# Designing a nanobody against a DUF559 domain

A surface that mixes charged side chains, hydrophobic patches and exposed backbone poses a chemical problem: a binder must cover the greasy parts without burying polar groups that have no partner. Our target, a DUF559 domain-containing protein from Pseudomonadota, presents such a surface.

Target sequence: MNQSTERARALRRHQTAAEATLWRVLRGRGLNGYKFRRQWPIDGFVADLACVEAGLVVEVDGATHGRPAEQRRDAERSAALARCGFEVLRVTNADVLRNLDGVRETILAAIERRVTL

Starting nanobody: EVQLVESGGGLVQAGGSLRLSCVASGIIVSLTAMAWYRQPPGNERDWVATIVGENTDYADSVKGRFTVSRDNAKNTLYLQMNSLEPEDTATYYCWDFRRRIWGQGTLVTVSS

A model of the two together, with the target as the first chain:
Amino acid sequence: MNQSTERARALRRHQTAAEATLWRVLRGRGLNGYKFRRQWPIDGFVADLACVEAGLVVEVDGATHGRPAEQRRDAERSAALARCGFEVLRVTNADVLRNLDGVRETILAAIERRVTL
Amino acid sequence: EVQLVESGGGLVQAGGSLRLSCVASGIIVSLTAMAWYRQPPGNERDWVATIVGENTDYADSVKGRFTVSRDNAKNTLYLQMNSLEPEDTATYYCWDFRRRIWGQGTLVTVSS
């Protein structure tokens, strides 16, 4: 279906813009000095953003869920990361683009729950 | 039942090298994300390095000098520390991300 293809293309454009927006505030230790990596390979997957110190992966997802096969693949990725002790935090494109401060606070809280003294 | 035991610490002169070991039981080191942290005297615990799968990452202060690795046959995590500096003086801990447990630590003292 041509409309389905156009929707998928539009979602990818928004996801790319949202990921780039979030990266701009995370790069250079911009969130309380924590180091983030972009497009970080892990266990056969590529994480959008990773704070390796915290064992935290941040994935920027669209508001619309994909097809069942895509959802199954996402679940497999999350399960694999959980088995090795990493957490996946998913944020939406809309939240990144329209509530970036809220996304930053959510990520920071997740990091601080996981960093152990 | 899960246990991490660090060893290999000691007194070393600046510029020297040490290799720390973390022997694990009750977990399989190759299947979990593992890390090294260190706690300098009178300070908070600092992240040093993480290994997950074939990927590693390091704190900026140790990059190029320290190498994290593991020996799956011995179920052991290693930290090779080269070009040691007095500011590397700390108790070093290994950490298992999945079980969220520490070992008891091994002290490294670097003298000038």
């Amino acid at each position: 279906m041509n409309q389905s293809t156009e929707r998928a293309r539009a979602l990818r454009r928004h996801q790319t813009a949202a990921e780039a927006t979030l990266w701009r505030v995370l790069r250079g230790r911009g969130l309380n000095g924590y180091k983030f990596r972009r497009q970080w390979p892990i266990d056969g997957f590529v994480a959008d953003l990773a704070c390796v110190e915290a064992g935290l992966v941040v994935e920027v997802d669209g508001a619309t869920h994909g097809r069942p096969a895509e959802q199954r693949r996402d679940a497999e990725r999350s399960a694999a990361l959980a088995r090795c002790g990493f957490e996946v935090l998913r944020v939406t494109n809309a939240d990144v683009l329209r509530n970036l401060d809220g996304v930053r606070e959510t990520i920071l809280a997740a990091i601080e729950r996981r960093v152990t003294l | 039942e899960v246990q991490l035991v660090e060893s290999g610490g000691g007194l070393v002169q600046a510029g020297g090298s040490l290799r720390l070991s973390c022997v694990a039981s009750g977990i399989i080191v190759s299947l979990t994300a593992m890390a090294w942290y260190r706690q300098p005297p009178g300070n908070e615990r600092d992240w040093v390095a993480t290994i997950v799968g074939e990927n590693t990452d390091y704190a900026d202060s140790v990059k190029g000098r320290f190498t994290v690795s593991r020996d799956n046959a011995k179920n052991t995590l290693y930290l090779q520390m080269n070009s040691l500096e007095p500011e590397d003086t700390a108790t070093y801990y290994c950490w298992d991300f999945r079980r969220r447990i520490w070992g008891q630590g091994t002290l490294v003292t670097v003298s000038s």

Numbering is sequential along each chain and follows no antibody scheme. Nothing here comes from experiment: all structures and binding effects are computed predictions.

Each trial mutates the baseline, meaning the best design so far. Mutated residues always belong to the binder, and the residues they contact belong to the target.

## Trial 1

We change arginine 98 to isoleucine in CDR3, where it grazes the target's Arg83, Cys84 and Gly85. Predicted binding is much weaker, and no reliable pose emerges. Such light contacts do not explain the loss, though a branched hydrophobe may suit this backbone-rich spot poorly.

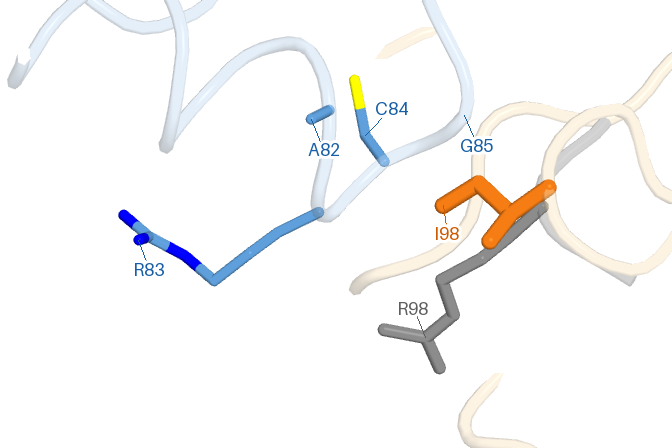
Arginine 98 to isoleucine, overlaid on the earlier pose near Arg83 and Cys84, with the old side chain gray, the new orange and target residues blue. Here and below, any dashes link polar atoms that lie close in one sampled model; the text follows the consensus of the predictions, so the two can differ.

## Trial 2

Next is threonine 50 to serine, at a CDR2 position resting against the target's Val52. The modelled interface deteriorates sharply, leaving the placement uncertain. Serine lacks threonine's methyl group, which probably supplies useful hydrophobic packing.

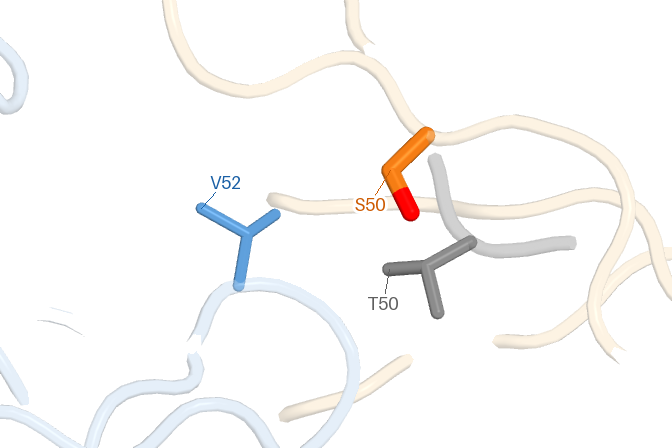
Threonine 50 to serine beside the target's Val52.

## Trial 3

This trial combines threonine 32 to leucine, valine 52 to isoleucine and arginine 98 to aspartate. In CDR1, Thr32 hydrogen-bonds to the Cys84 backbone. The binder's Val52, in CDR2, nestles among Trp40, Ile42, Cys84 and Phe86, while Arg98 skims Arg83.

The set is computed to be highly unfavorable, with no dependable pose. Crowding at 52 and charge reversal at 98 are both plausible causes.

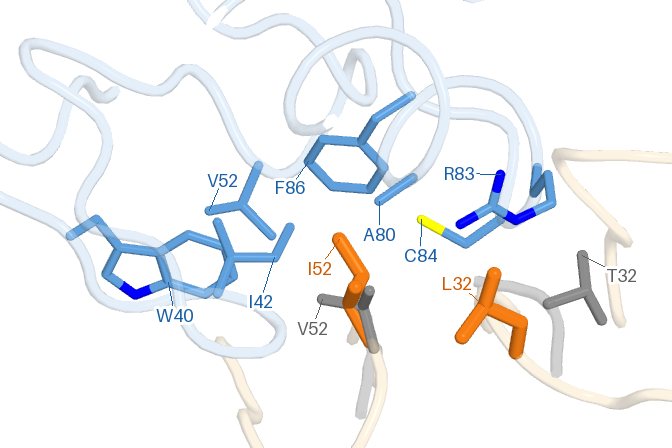
Valine 52 to isoleucine and threonine 32 to leucine, overlaid on the earlier pose near Trp40, Cys84 and Phe86.

## Trial 4

We mutate aspartate 57 to serine, phenylalanine 97 to tryptophan and arginine 98 to histidine. Asp57, in CDR2, forms salt bridges with Lys35 and Arg37. In CDR3, Phe97 lies on Gly55 and Gly85, and Arg98 brushes Arg83.

Together these are predicted to diminish binding greatly, and the complex cannot be modelled confidently. Serine cannot replace the salt bridges, but any of the mutations may contribute.

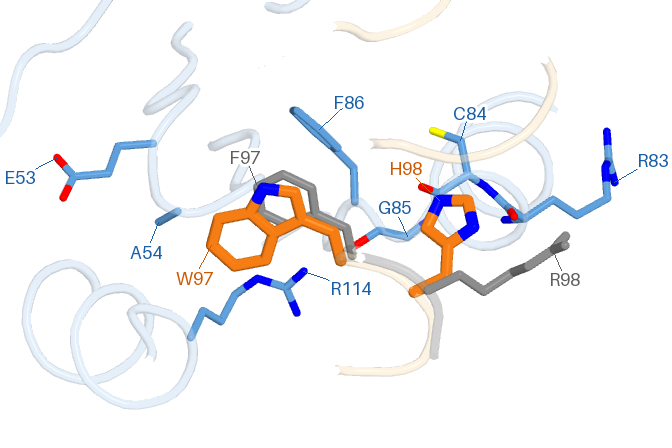
Arginine 98 to histidine and phenylalanine 97 to tryptophan, overlaid on the earlier pose near Gly55, Arg83 and Gly85.

## Trial 5

Consider arginine 100 to tyrosine. This CDR3 arginine hydrogen-bonds to the Arg113 backbone but sits near the like-charged Arg114. Predicted binding is far weaker, without a trustworthy pose. Arginine's reach to the backbone may be worth more than the repulsion costs.

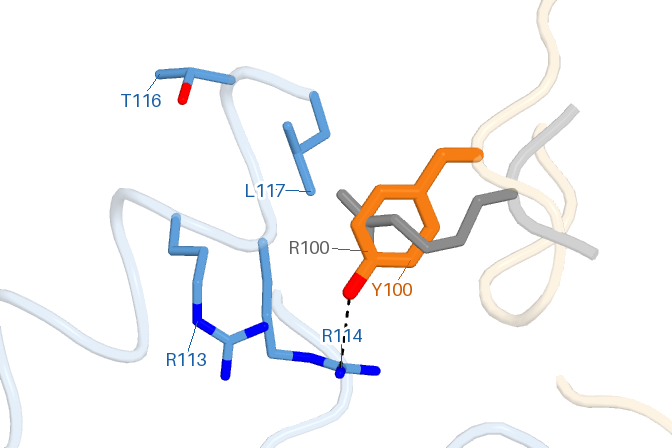
Arginine 100 to tyrosine near Arg113 and Arg114.

## Trial 6

The mutations are threonine 50 to methionine, tyrosine 58 to tryptophan and tryptophan 95 to tyrosine. Thr50 meets the target's Val52, Tyr58 in CDR2 grazes Lys35, and Trp95 in CDR3 has no stable partner.

The modelled interface deteriorates badly and loses any clear arrangement. Position 50 may need a close size match, although its effect is not isolated here.

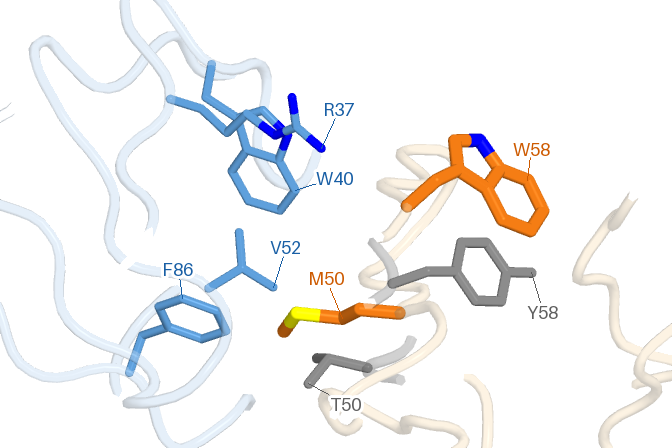
Threonine 50 to methionine and tyrosine 58 to tryptophan near the target's Arg37, Trp40 and Val52.

## Trial 7

We change leucine 31 to aspartate in CDR1, where it only skirts Arg83 and Cys84. This is predicted to boost binding, and Asp31 enters the baseline.

Its contacts remain just as faint and do not explain the gain. A polar residue may simply suit this peripheral position better.

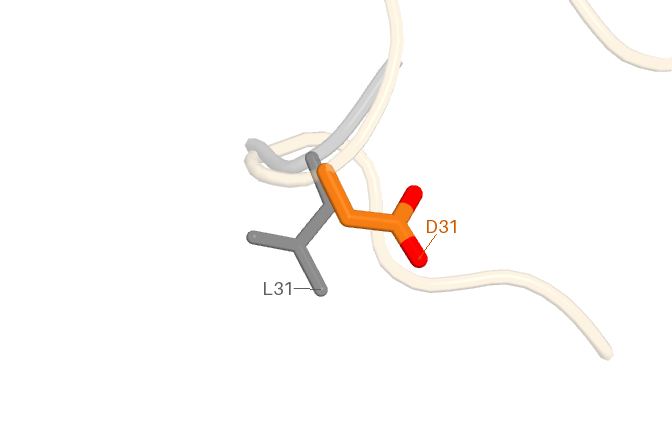
Leucine 31 to aspartate, with no target residue close enough to draw.

## Trial 8

Threonine 32 to valine replaces a residue hydrogen-bonded to the Cys84 backbone with a nonpolar one of similar shape. Predicted binding is essentially unchanged, so the baseline stands. Valine merely brushes Arg83 and Cys84, suggesting that the bond contributes little.

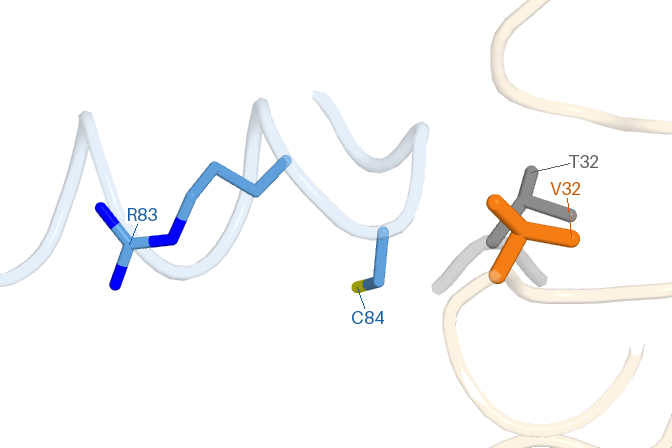
Threonine 32 to valine beside Arg83 and Cys84.

## Trial 9

We combine aspartate 31 to phenylalanine, threonine 32 to asparagine and threonine 56 to glutamate. Asp31 grazes Arg83 and Cys84, Thr32 bonds to Cys84, and Thr56 in CDR2 lightly meets Trp40.

The combination is computed to be unfavorable. All the new side chains make only glancing contact. Losing the Thr32 bond was tolerated before, so returning a hydrophobe to 31 is a likelier, though unproven, cause.

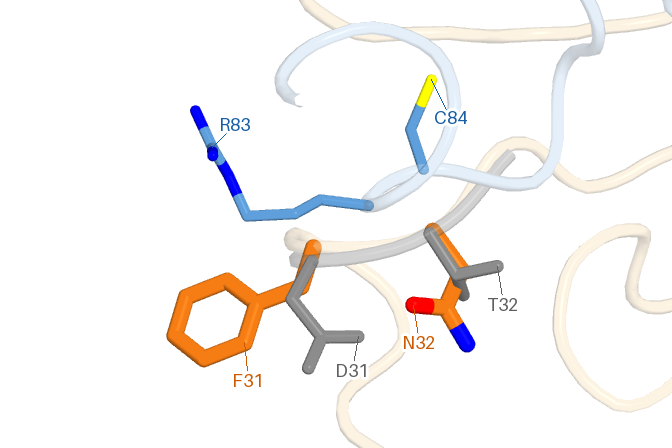
Threonine 32 to asparagine and aspartate 31 to phenylalanine near Arg83 and Cys84.

## Trial 10

Now we try aspartate 31 to glutamate, threonine 32 to valine and phenylalanine 97 to tryptophan. The CDR1 pair borders Cys84, while Phe97 covers Glu53, Gly55 and Gly85.

The modelled interface holds about level, and the baseline stays. Glu31 and Val32 remain peripheral. Trp97 keeps the glycines and trades Glu53 for Ala54 and Arg114, while the binder's Tyr37 reaches Leu117. Glycines lack side chains, which probably leaves room for a larger ring.

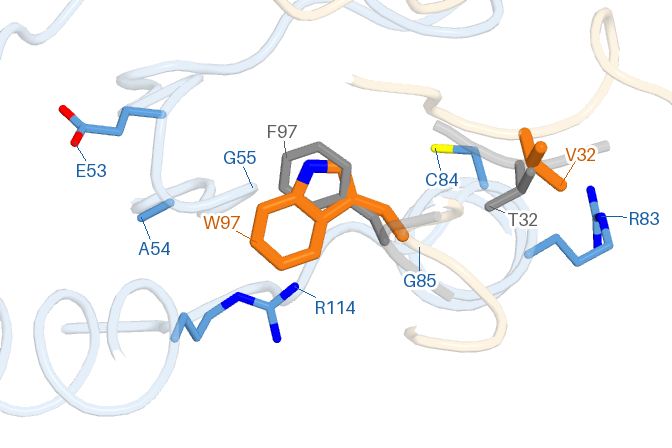
Phenylalanine 97 to tryptophan and threonine 32 to valine near Gly55, Cys84, Gly85 and Arg114.

## Trial 11

This trial joins aspartate 31 to glutamate, valine 52 to lysine and phenylalanine 97 to tyrosine. Asp31 skirts Arg83, the binder's Val52 fills the pocket by Trp40 and Phe86, and Phe97 covers the glycines.

Predicted binding is drastically weaker, with no convincing pose. Lysine is the chief suspect, since burying a charge among hydrophobic residues is costly.

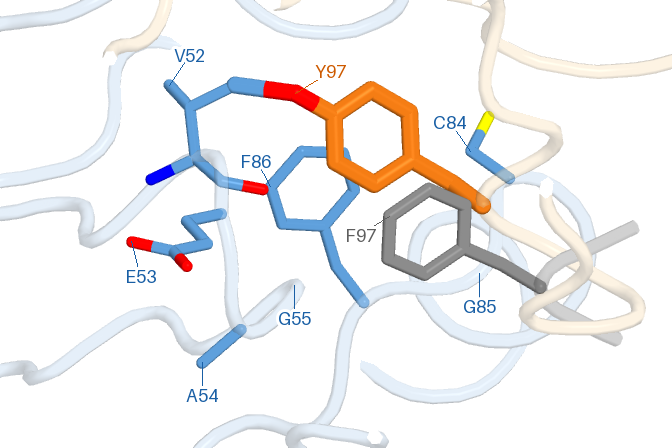
Phenylalanine 97 to tyrosine near the target's Val52, Glu53, Gly55 and Gly85.

## Trial 12

We mutate aspartate 31 to serine, threonine 50 to phenylalanine and arginine 98 to tyrosine. Asp31 grazes Arg83, and Thr50 touches the target's Val52. In this baseline, Arg98 lies against Arg83 and hydrogen-bonds to its backbone.

The result is computed to be very unfavorable, and the pose is unresolved. A ring may overfill position 50, and tyrosine may not reproduce arginine's bond.

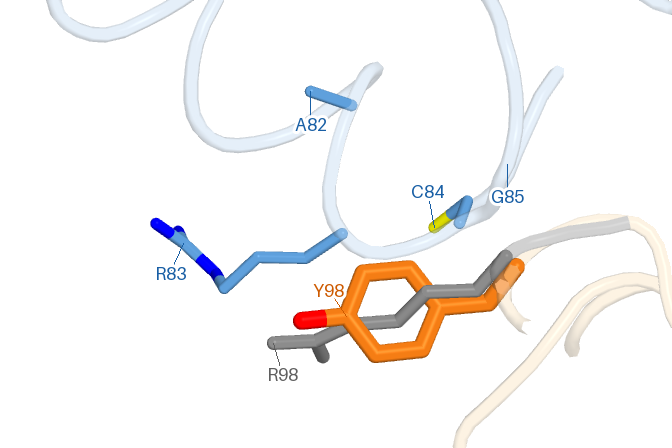
Arginine 98 to tyrosine near Ala82, Arg83 and Cys84.

## Trial 13

The mutations are aspartate 31 to serine, methionine 34 to isoleucine and phenylalanine 97 to tyrosine. Asp31 skirts Arg83 and Cys84, Met34 in CDR1 has no lasting target contact, and Phe97 covers Glu53 and the glycines.

The modelled interface improves, and all three join the baseline. Tyr97 rests on Gly55, Gly85 and Phe86 and hydrogen-bonds to the backbone of the target's Val52 and Glu53. Ser31 stays peripheral and Ile34 finds no steady partner. Elsewhere, the binder's Arg100 bonds to the Arg114 backbone, while its Tyr37 loses a bond to Glu53.

Tyrosine's hydroxyl is an attractive explanation, but no trial isolates it.

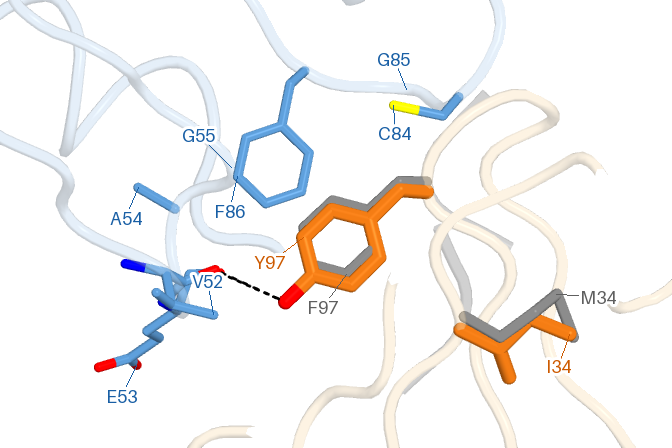
Phenylalanine 97 to tyrosine and methionine 34 to isoleucine, with the target's Val52, Glu53, Gly55 and Gly85.

## Trial 14

We combine valine 52 to methionine, tryptophan 95 to histidine and arginine 98 to lysine. The binder's Val52 occupies the hydrophobic pocket, Trp95 has no steady partner, and Arg98 bonds to Arg83.

These are predicted to diminish binding severely. Met52 keeps Ile42, Cys84 and Phe86 but loses Trp40, and Lys98 leaves Arg83 for Gly85. His95 remains unengaged, though the binder's Tyr37 regains its Glu53 bond. Even similar chemistry apparently cannot replace the original shapes.

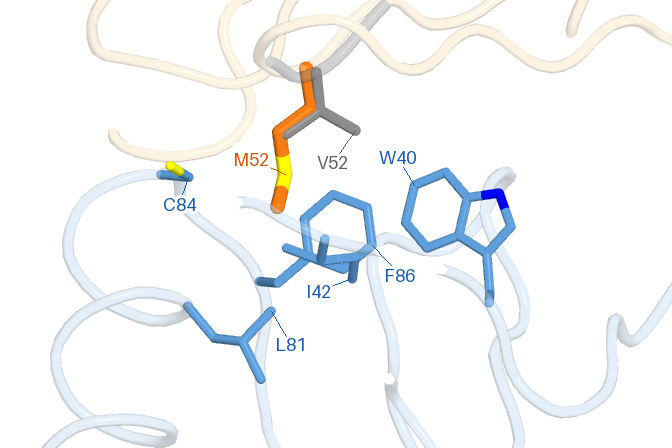
Valine 52 to methionine among Trp40, Ile42, Cys84 and Phe86.

## Trial 15

Next come serine 31 to glutamate, threonine 32 to valine and tyrosine 97 to tryptophan. Ser31 and Thr32 now both just graze Cys84, while Tyr97 bonds to the target backbone.

Predicted binding is about the same, so the baseline remains. Glu31 and Val32 touch little. Trp97 covers Ala54, the glycines and Arg114, but the backbone bonds from binder positions 97 and 100 disappear. Broader packing may compensate for them.

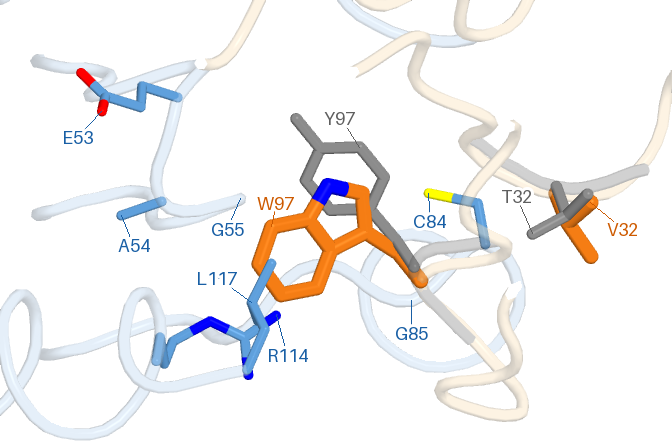
Tyrosine 97 to tryptophan and threonine 32 to valine near Ala54, Gly55, Cys84 and Arg114.

## Trial 16

We revisit threonine 32 to valine alone, with threonine only brushing Cys84. The mutation is computed to be neutral and is not kept. Valine skims Arg83 and Cys84, again suggesting that the hydroxyl is dispensable.

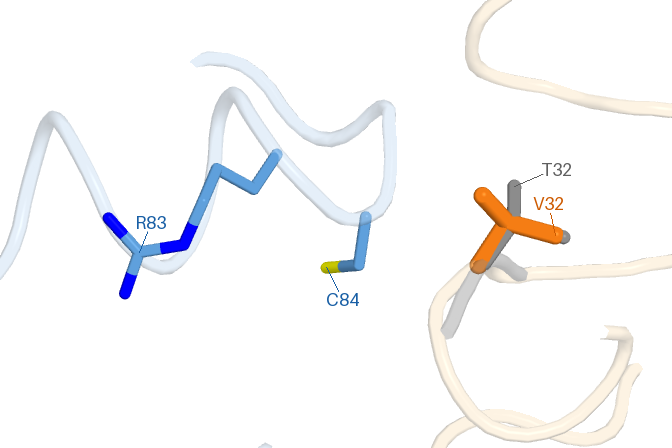
Threonine 32 to valine next to Arg83 and Cys84.

## Trial 17

This trial combines aspartate 57 to leucine, tyrosine 97 to phenylalanine and arginine 100 to glycine. Asp57 pairs with Lys35 and Arg37, while Tyr97 and Arg100 bond to target backbone.

The modelled interface deteriorates steeply, and no credible pose remains. Earlier baselines carried Phe97, so removing the polar anchors at 57 and 100 probably matters more.

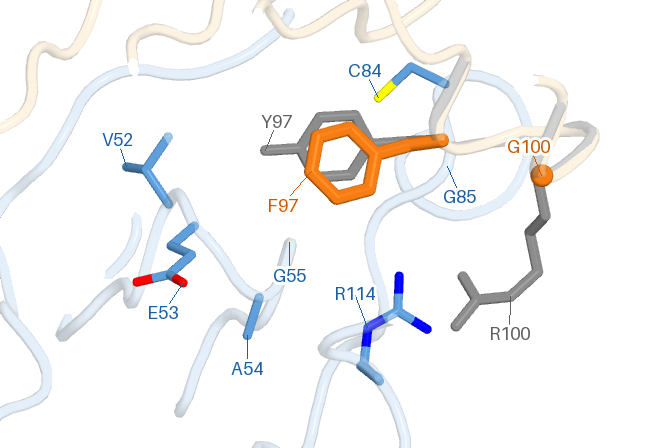
Tyrosine 97 to phenylalanine and arginine 100 to glycine, overlaid on the earlier pose near Glu53, Gly85 and Arg114.

## Trial 18

We mutate valine 52 to aspartate, tyrosine 97 to glutamine and arginine 100 to serine. These residues respectively fill the hydrophobic pocket, cover the glycines and bond to Arg114.

Predicted binding is far weaker, with no secure placement. A buried charge, a missing ring and a shortened side chain could each be responsible.

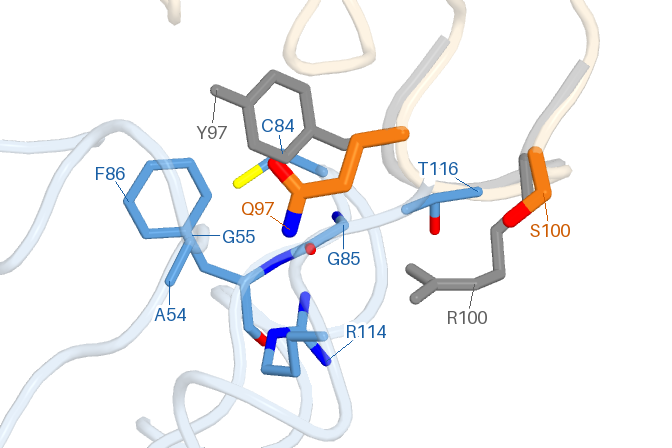
Tyrosine 97 to glutamine and arginine 100 to serine, overlaid on the earlier pose near Gly55, Gly85 and Arg114.

## Trial 19

We try alanine 33 to leucine, threonine 56 to lysine and tyrosine 97 to phenylalanine. Ala33, in CDR1, touches Phe86 and shares a backbone hydrogen bond with Cys84. Thr56 grazes Trp40, and Tyr97 covers the glycines and bonds to target backbone.

The set is computed to be strongly unfavorable. Leu33 keeps its contacts and adds Gly85, Lys56 stays marginal, and Phe97 packs only on Ala54. The binder's Tyr37 regains its Glu53 bond, but its Val52 loses Ile42 and Cys84, and its Asp57 loses Lys35. Leucine's bulk may wedge the surfaces apart.

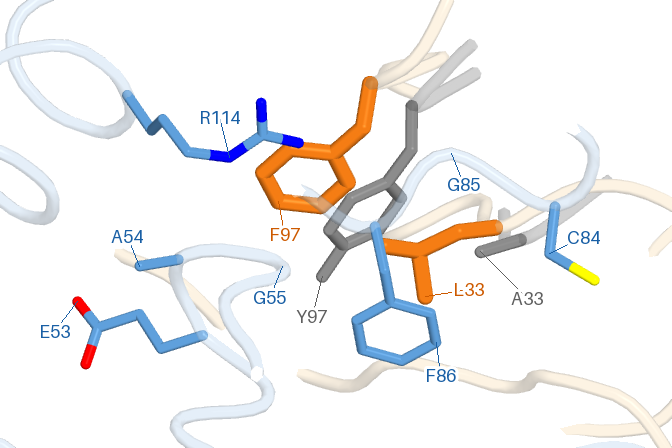
Tyrosine 97 to phenylalanine and alanine 33 to leucine near Ala54, Gly85 and Phe86.

## What this target wants

The best design comes from trial 13 and carries leucine 31 to serine, methionine 34 to isoleucine and phenylalanine 97 to tyrosine. Its interface is confidently modelled, and its predicted binding is much stronger than at the start.

Final nanobody: EVQLVESGGGLVQAGGSLRLSCVASGIIVSSTAIAWYRQPPGNERDWVATIVGENTDYADSVKGRFTVSRDNAKNTLYLQMNSLEPEDTATYYCWDYRRRIWGQGTLVTVSS

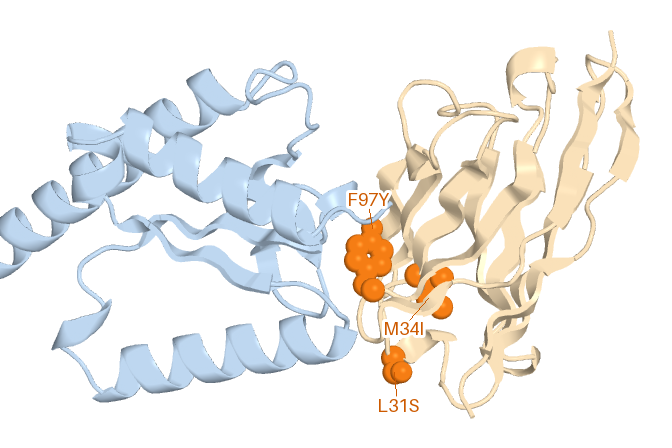
The final complex, with the target pale blue, the binder pale orange and side chains that differ from the start as orange spheres.

The predictions favor a compact binder core: Ala33 against Phe86, Thr50 against the target's Val52, and valine at 52 in the Trp40, Ile42, Cys84 and Phe86 pocket. Position 97 suits an aromatic ring over the target's glycines, with tyrosine adding backbone bonds and tryptophan a comparable alternative.

Around this core, the models favor binder Asp57 facing Lys35 and Arg37, and arginines at 98 and 100 reaching target backbone despite nearby positive charge. The binder's Trp47, Asn55 and Asp60 also make contacts but are untested. Position 31 appears to prefer a polar residue, while 32 accepts threonine or valine.

The predictions argue against resizing the core residues, burying charge at 52, or replacing Asp57, Arg98 or Arg100, though much of that evidence comes from combined mutations.